# A nanobody interface on a bacterial DUF433 protein

The starting design is a 124-residue nanobody (VHH) that rests all three of its CDR loops on a mostly helical surface of a bacterial DUF433 domain-containing protein. Nothing here has been assayed: the structures and all effects on binding are computed.

Target sequence: MGTLDQHIDVTPGIVGGKPRIAGHRITVSDIVIWHDRMGKSADEIATEYDLSLSDIHAALAYYFDHRSEIDQTINDGREFLDALRKTTPSKLASKINQNRAA

Starting nanobody: DVQLVESGGGLVQPGGSLRLSCAASGRTSGLMIMGWFRQAPGKEREFIGAIVIFLDETYYAVSEKGRFTISRDNSKNTLYLQMNSLRPEDTAVYYCAAQRSLFGGNFPTDPDYWGQGTLVTVSS

Modelled complex:
């Protein structure tokens, strides 16, 4: 891959293999939400999250090339949100994670 | 950066109600998640519930049996926790937490930002 793949990583086991800004845990989905859903400009995102404009525009370009996948991920944030809501997981999580006091 | 300040804690009798507030300040415009946790003496910190801001949807831990309601004032960057029918077992320090990234962070295990907490004591 050329210089454009320096901006976007897909790595199994990191953020569930979701496309992300290289060197960051910020995902392409995060950029799309901030930019398209929350109306933040690329300049605002770059300043607030310590990203280059190249990172942000690479993420937006990646989004347009993978639009249905990324849109489904954003609308189906269920992977993350299901960890918050389960009728069973609070008992299971307590059993598994019992020594995780902050 | 982001600062979270909880308020509204105090002493309340069993069966009473309290409303906790969490005022967010600083660089708050890109926060995606805000939520409530509590830690009773000698216990692990426990997730109560959260709101995903851009969806305006609230989610609760299963152990919360409908006595607690999370809401948010969009105009004031303030998260609320309404607690009804309080019991001595609800005695804890209550914490507000927030996260910028939907997927890139570790919410609810390790949120990006924490408040200092507000003590709620339920005692007759």
């Amino acid at each position: 891959m050329g210089t454009l793949d320096q901006h976007i990583d897909v790595t199994p086991g990191i953020v569930g293999g979701k496309p992300r800004i290289a060197g960051h845990r910020i995902t392409v989905s995060d950029i799309v939400i901030w930019h398209d859903r929350m109306g933040k400009s690329a300049d605002e995102i770059a300043t607030e999250y310590d990203l280059s404009l190249s990172d942000i525009h690479a993420a937006l370009a990646y989004y347009f090339d993978h639009r249905s996948e990324i849109d489904q991920t954003i609308n189906d944030g269920r992977e993350f949100l299901d960890a918050l809501r389960k009728t069973t997981p609070s008992k299971l999580a307590s059993k598994i994670n019992q020594n995780r006091a902050a | 950066d982001v600062q979270l300040v909880e308020s509204g804690g105090g002493l309340v009798q069993p069966g009473g109600s309290l409303r906790l507030s969490c005022a967010a300040s600083g660089r708050t415009s890109g926060l995606m998640i805000m939520g409530w946790f509590r830690q009773a003496p000698g216990k692990e910190r426990e997730f109560i519930g959260a709101i995903v801001i851009f969806l305006d949807e609230t989610y609760y831990a299963v152990s919360e049996k409908g006595r607690f309601t999370i809401s948010r004032d969009n105009s004031k960057n303030t998260l609320y926790l309404q607690m009804n029918s309080l019991r001595p077992e609800d005695t804890a320090v209550y914490y507000c937490a927030a996260q910028r990234s939907l997927f890139g962070g570790n919410f609810p295990t390790d949120p990006d930002y924490w408040g200092q907490g507000t003590l709620v004591t339920v005692s007759s």

Numbering is sequential along each chain, with no antibody scheme. In CDR1, Met32 lies against target Asp30, Ile33 and Trp34, while Ser29 and Gly30 supply hydrogen bonds. In CDR2, Phe54 meets target Ile33, Met38 and Ile74. CDR3 hydrogen-bonds to target Arg25, Asp30 and Tyr49 and sets nonpolar side chains against target Phe80 and Leu84.

Each round makes replacements in the reference, meaning the best nanobody so far, and is judged against it.

## CDR3 and the surface around target Asp30

Round 1 changes phenylalanine 103 to tyrosine. For this variant, the predicted affinity improves. The ring keeps its contacts with target Lys18, Thr73 and Phe80, adds Glu79 and hydrogen-bonds to the Phe80 backbone. That bond may explain the gain, although the pose also shifts. The variant becomes the reference.

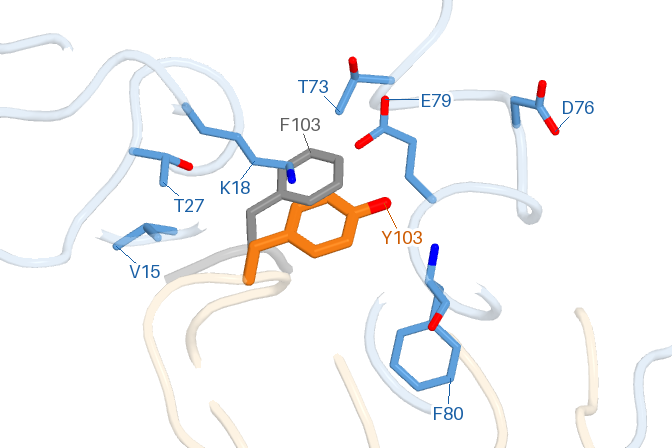
Phenylalanine 103 to tyrosine near target Lys18, Thr73, Glu79 and Phe80, with the old side chain gray, the new one orange and target residues blue. Only one of the repeated predictions is pictured each time, with dashes for its possible hydrogen bonds; the description keeps to bonds found in a majority of the models.

Round 2 changes arginine 27 to histidine, arginine 100 to tryptophan and leucine 102 to tryptophan. The modelled bond with the target is about as strong as in the reference. Trp102 reaches target Ile33, Ile74, Gly77 and Arg78, while position 100 trades target Tyr49 for Ile26 and Trp34. Binder Ile33 and Val52 lose target Phe80 as the pose moves, perhaps offsetting the gains. The reference stays.

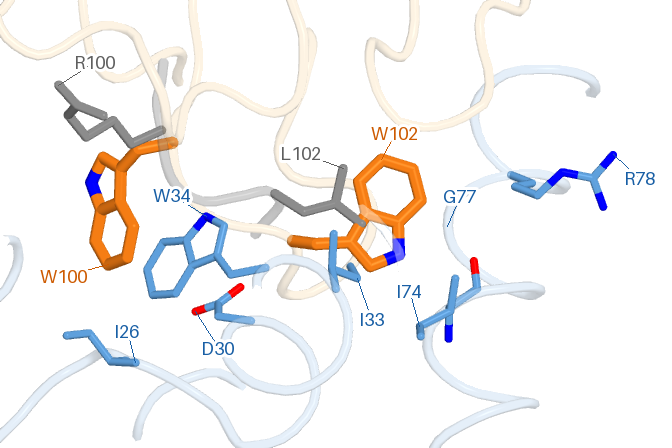
Leucine 102 to tryptophan and arginine 100 to tryptophan, with target Ile26, Trp34, Ile74 and Arg78.

Round 3 changes phenylalanine 54 to tyrosine and tyrosine 103 to phenylalanine. The pair is predicted to be strongly affinity-reducing and is dropped. Position 103 loses its hydrogen bond to target Phe80 and settles near target Asp30, while Tyr54 exchanges target Ile74 for Arg37 and Met38. Undoing round 1 probably contributes, but the contacts do not explain so large a loss.

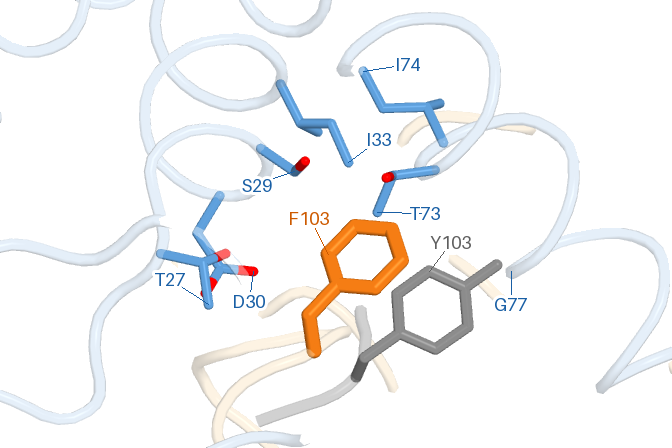
Tyrosine 103 to phenylalanine, with target Thr27, Asp30, Ile33 and Ile74.

Round 4 changes valine 52 to methionine and serine 101 to arginine. Computed affinity declines, and neither is kept. Ser101 hydrogen-bonds to target Asp30; arginine gives up that bond and, despite bonding to the backbone of target Arg25, brings two positive charges together. Repulsion is a plausible cause, but position 52 also moves from target Phe80 to Arg78 and Leu81.

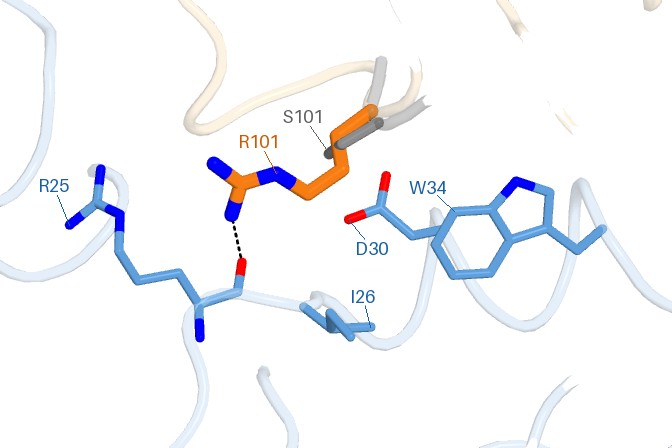
Serine 101 to arginine, with target Arg25, Asp30 and Trp34.

## CDR2 against the target helices

Round 5 changes phenylalanine 54 to threonine. Binding is predicted to be far weaker than in the reference, which stays. The variant cannot be placed reliably on the target, so its contacts are unknown. A short polar side chain presumably cannot cover target Ile33 and Ile74 as the ring does.

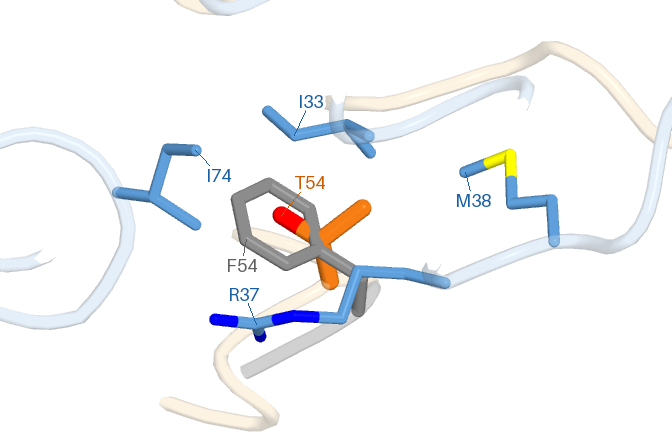
Phenylalanine 54 to threonine, laid onto the earlier design's pose beside target Ile33, Arg37, Met38 and Ile74.

Round 6 changes tyrosine 59 to leucine. The prediction classes it as affinity-reducing, so tyrosine remains. The ring lies against target Gly77 and Phe80, whereas leucine meets Leu81 in a shifted pose. A new salt bridge from binder Glu57 to target Arg78 apparently fails to make up for the broad aromatic face.

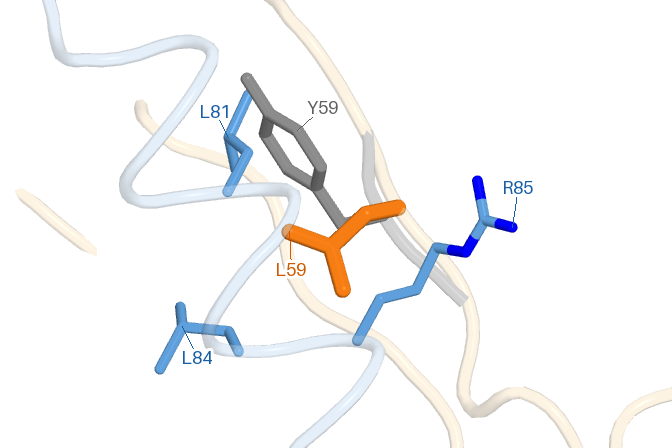
Tyrosine 59 to leucine near target Leu81, Leu84 and Arg85, with the old binder laid onto the new pose.

## CDR1 and CDR3 around the helix bearing target Trp34

Round 7 changes glycine 30 to phenylalanine. Predicted affinity holds steady. The backbone hydrogen bond to target Trp34 survives, and the ring settles among target Trp34, Lys40, Glu44, Ile45, Glu48 and Tyr49. The contacts do not show why this added surface brings no clear benefit. The reference is unchanged.

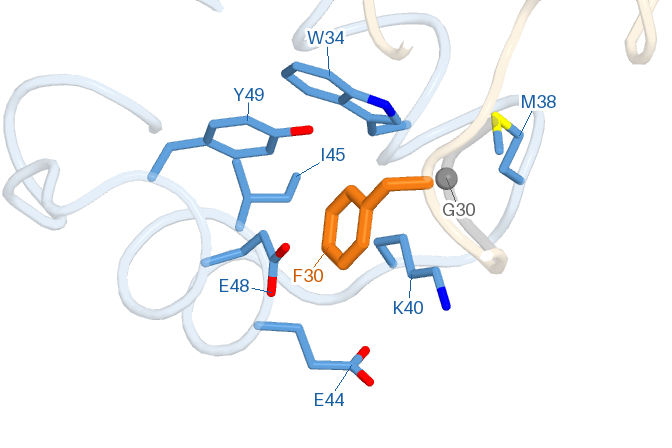
Glycine 30 to phenylalanine, with target Trp34, Lys40, Ile45 and Tyr49.

Round 8 changes glycine 105 to arginine. In this variant, modelled binding is much weaker than in the reference, so glycine stays. Glycine only grazes target Arg25, and arginine only grazes Phe80, but the pose shifts and binder Phe54 loses target Ile74. The loop may need glycine's small size or backbone freedom.

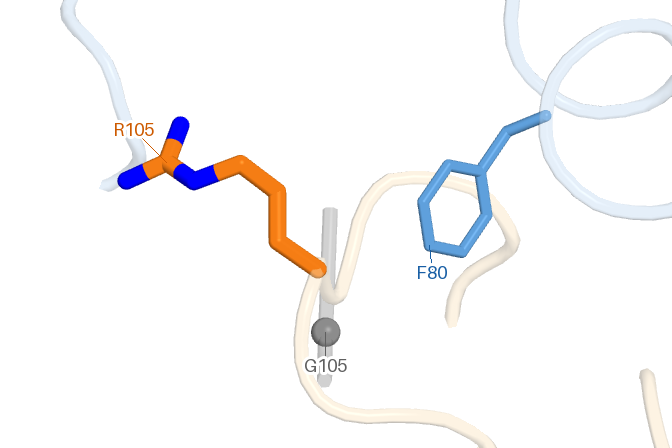
Glycine 105 to arginine near target Phe80, with the old binder laid onto the new pose.

Round 9 changes methionine 32 to phenylalanine, serine 101 to arginine and tyrosine 103 to lysine. The set is computed to be strongly affinity-reducing and is discarded. No dependable pose emerges. Added positive charge near target Lys18 and Arg25 could be responsible, as could a rigid ring where flexible Met32 fits against target Ile33 and Trp34.

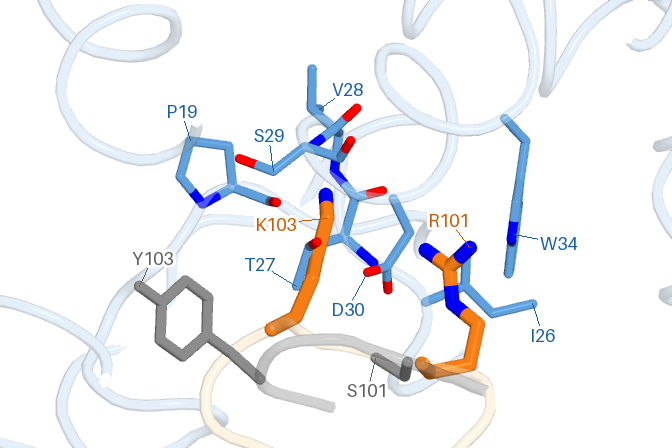
Tyrosine 103 to lysine and serine 101 to arginine, laid onto the earlier design's pose near target Thr27, Asp30 and Trp34.

Round 10 changes arginine 27 to histidine, glycine 30 to phenylalanine and leucine 102 to tryptophan. Predicted affinity improves, and all three enter the reference. Phe30 occupies the same site as in round 7. Trp102 keeps the backbone bond to target Asp30, spreads over target Ile33, Ile74, Gly77, Arg78 and Leu81, and hydrogen-bonds to the Ile74 backbone. His27, like the arginine, only brushes target Glu48. Each replacement has appeared in a neutral round, so they may work together in the shifted pose.

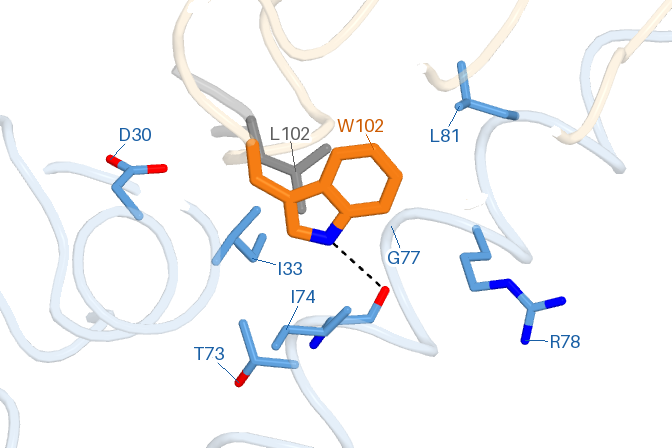
Leucine 102 to tryptophan, with target Ile33, Ile74, Gly77, Arg78 and Leu81.

Round 11 returns phenylalanine 30 to glycine. The bond with the target is predicted to be weaker than in the reference. The backbone still bonds to target Trp34, but the ring's contacts vanish, including those with target Ile45 and Tyr49. This single replacement shows that Phe30 contributes in this background, and it is retained.

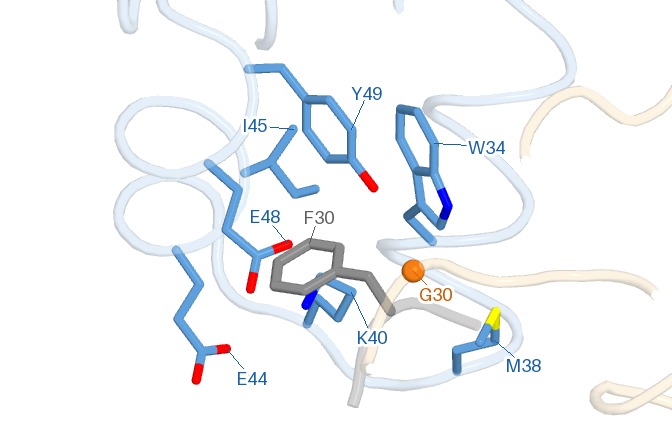
Phenylalanine 30 to glycine, with target Trp34, Ile45, Glu48 and Tyr49.

## CDR3 between target Asp30 and Leu84

Round 12 changes arginine 100 to tryptophan, tyrosine 103 to phenylalanine and proline 108 to leucine. The combination is predicted to be affinity-neutral and is not adopted. Tyr103 by now makes only glancing contacts, whereas Phe103 lies against target Lys18, Ser29, Thr73, Ile74 and Gly77. Leu108 adds target Phe80. Trp100, however, forfeits the arginine's salt bridge to target Glu48 and hydrogen bond to Tyr49, which may cancel those gains.

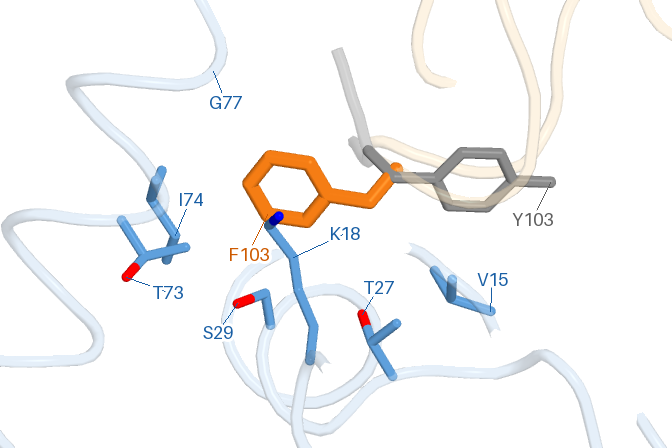
Tyrosine 103 to phenylalanine, with target Lys18, Ser29, Thr73 and Ile74.

Round 13 changes tyrosine 103 to phenylalanine and threonine 109 to asparagine. Computed affinity improves, making this variant the reference. Phe103 nestles among target Lys18, Thr27, Asp30, Ile33, Thr73 and Ile74 and makes a backbone hydrogen bond to Asp30, while binder Trp102 gives up target Ile33 and Ile74. Without a hydroxyl, the ring may suit this partly nonpolar site better, although round 1 favors tyrosine in another pose. Position 109 has no lasting target contact before or after, but an indirect contribution cannot be excluded.

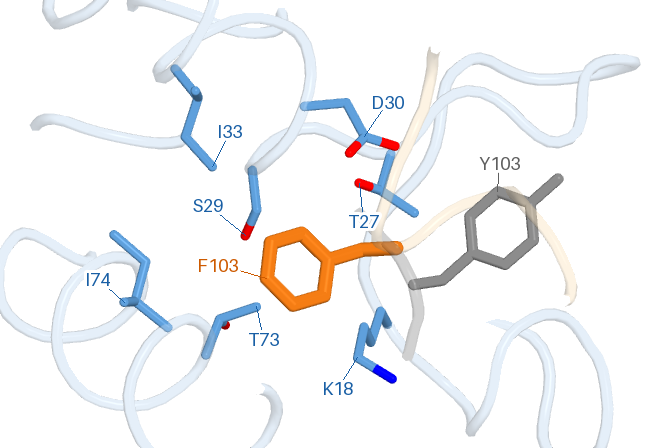
Tyrosine 103 to phenylalanine, with target Lys18, Thr27, Asp30, Ile33 and Ile74.

## Aromatic contacts across the three loops

Round 14 changes phenylalanine 30 to tyrosine and valine 52 to leucine. Modelled binding is weaker than in the reference, and both are dropped. Tyr30 keeps most of the ring contacts and hydrogen-bonds to the backbone of target Glu44, while Leu52 meets target Leu81 more fully. Binder Glu46 loses its salt bridge to target Lys86, which may matter, but the contacts do not single out either replacement.

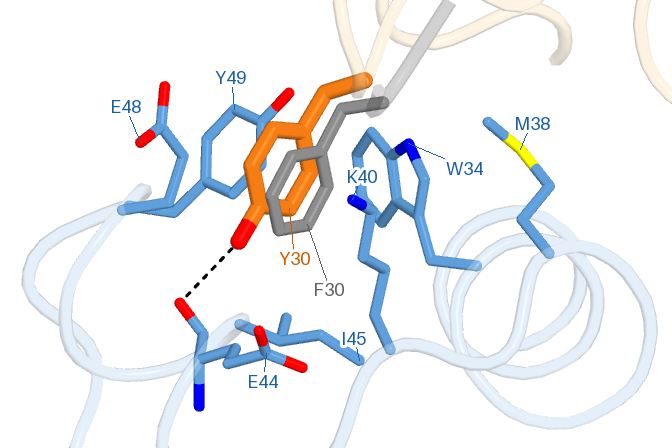
Phenylalanine 30 to tyrosine, with target Trp34, Glu44, Ile45 and Tyr49.

Round 15 changes phenylalanine 30 to glycine and phenylalanine 54 to tyrosine. The prediction classes the pair as affinity-neutral, so the reference stands. Position 30 again loses its ring contacts, and Tyr54 keeps target Ile33, Arg37 and Met38 but loses Ile74. The contacts do not explain the contrast with rounds 3 and 11. Tyr54 may compensate here, or the rearranged CDR3 may make Phe30 less important.

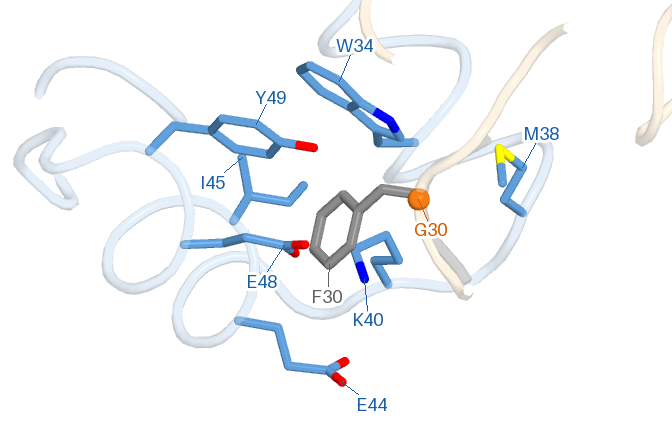
Phenylalanine 30 to glycine, with target Trp34, Lys40, Ile45 and Tyr49.

Round 16 changes leucine 31 to tryptophan, glutamate 57 to tryptophan and phenylalanine 103 to threonine. Predicted affinity declines sharply, and none is kept. Thr103 hydrogen-bonds to target Thr27, Ser29 and Asp30 but no longer reaches Ile33 or Ile74. Trp57 lies along target Arg78, Leu81 and Asp82 at the cost of the salt bridge to Arg78, and position 31 still only skims target Met38. The new contacts seem a poor exchange for the ring and the charge pair.

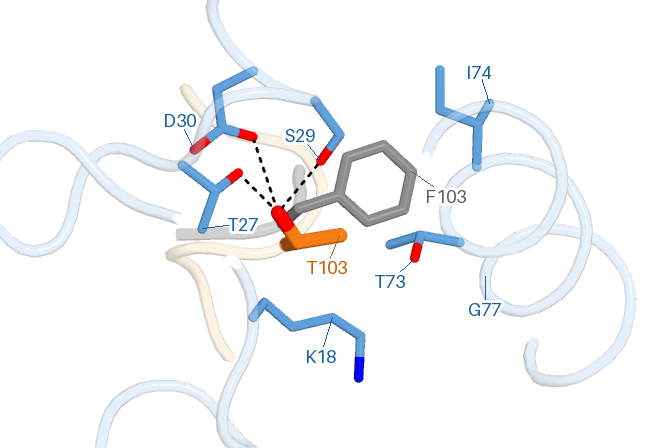
Phenylalanine 103 to threonine, with target Thr27, Ser29, Asp30 and Ile74.

Round 17 changes leucine 31 to valine, valine 52 to phenylalanine and tryptophan 102 to arginine. Binding is expected to be weaker than in the reference, which stays. Arg102 hydrogen-bonds to the backbone of target Ile74 but lacks tryptophan's contacts with Gly77 and Leu81. Phe52 reaches target Phe80, and Val31 remains peripheral. The pose shifts and the salt bridges to target Arg78 and Lys86 break, so several losses may contribute.

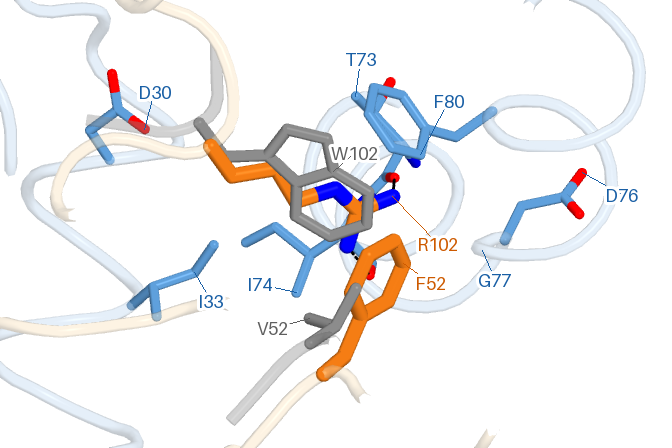
Tryptophan 102 to arginine and valine 52 to phenylalanine, with target Asp30, Ile74, Gly77 and Phe80.

## The whole interface

The best design is that of round 13, which is predicted to bind far better than the start and has a confidently modelled interface. It carries arginine 27 to histidine, glycine 30 to phenylalanine, leucine 102 to tryptophan and threonine 109 to asparagine, with position 103 back at phenylalanine.

Final nanobody: DVQLVESGGGLVQPGGSLRLSCAASGHTSFLMIMGWFRQAPGKEREFIGAIVIFLDETYYAVSEKGRFTISRDNSKNTLYLQMNSLRPEDTAVYYCAAQRSWFGGNFPNDPDYWGQGTLVTVSS

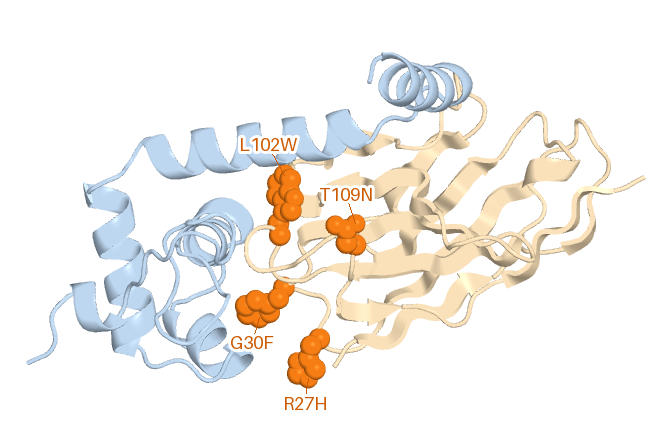
The final complex, with the target pale blue, the binder pale orange and side chains that differ from the start as orange spheres.

The predictions favor aromatic side chains on the nonpolar parts of the target's helices: Phe30 beside target Trp34, Ile45 and Tyr49, Phe54 and Phe103 against target Ile33 and Ile74, and Tyr59 and Trp102 against target Leu81. Single replacements support the rings at 30, 54 and 59, while the case for rings at 102 and 103 rests on combinations. The value of Phe30, and the choice between phenylalanine and tyrosine at 54 and 103, appear to depend on the rest of the binder.

Around these rings, the favored design hydrogen-bonds to target Asp30 through Ser101 and the CDR3 backbone. It also pairs binder Glu46, Glu57 and Arg100 with target Lys86, Arg78 and Glu48, respectively.

The predictions disfavor threonine at 54, leucine at 59 and arginine in place of Gly105. Every variant with a positive side chain at 101, 102 or 103, or a larger one at 52, also fares worse, though always alongside other replacements. Extra contacts alone do not ensure a predicted gain, so each new ring is best judged together with the pose and the polar bonds it disturbs.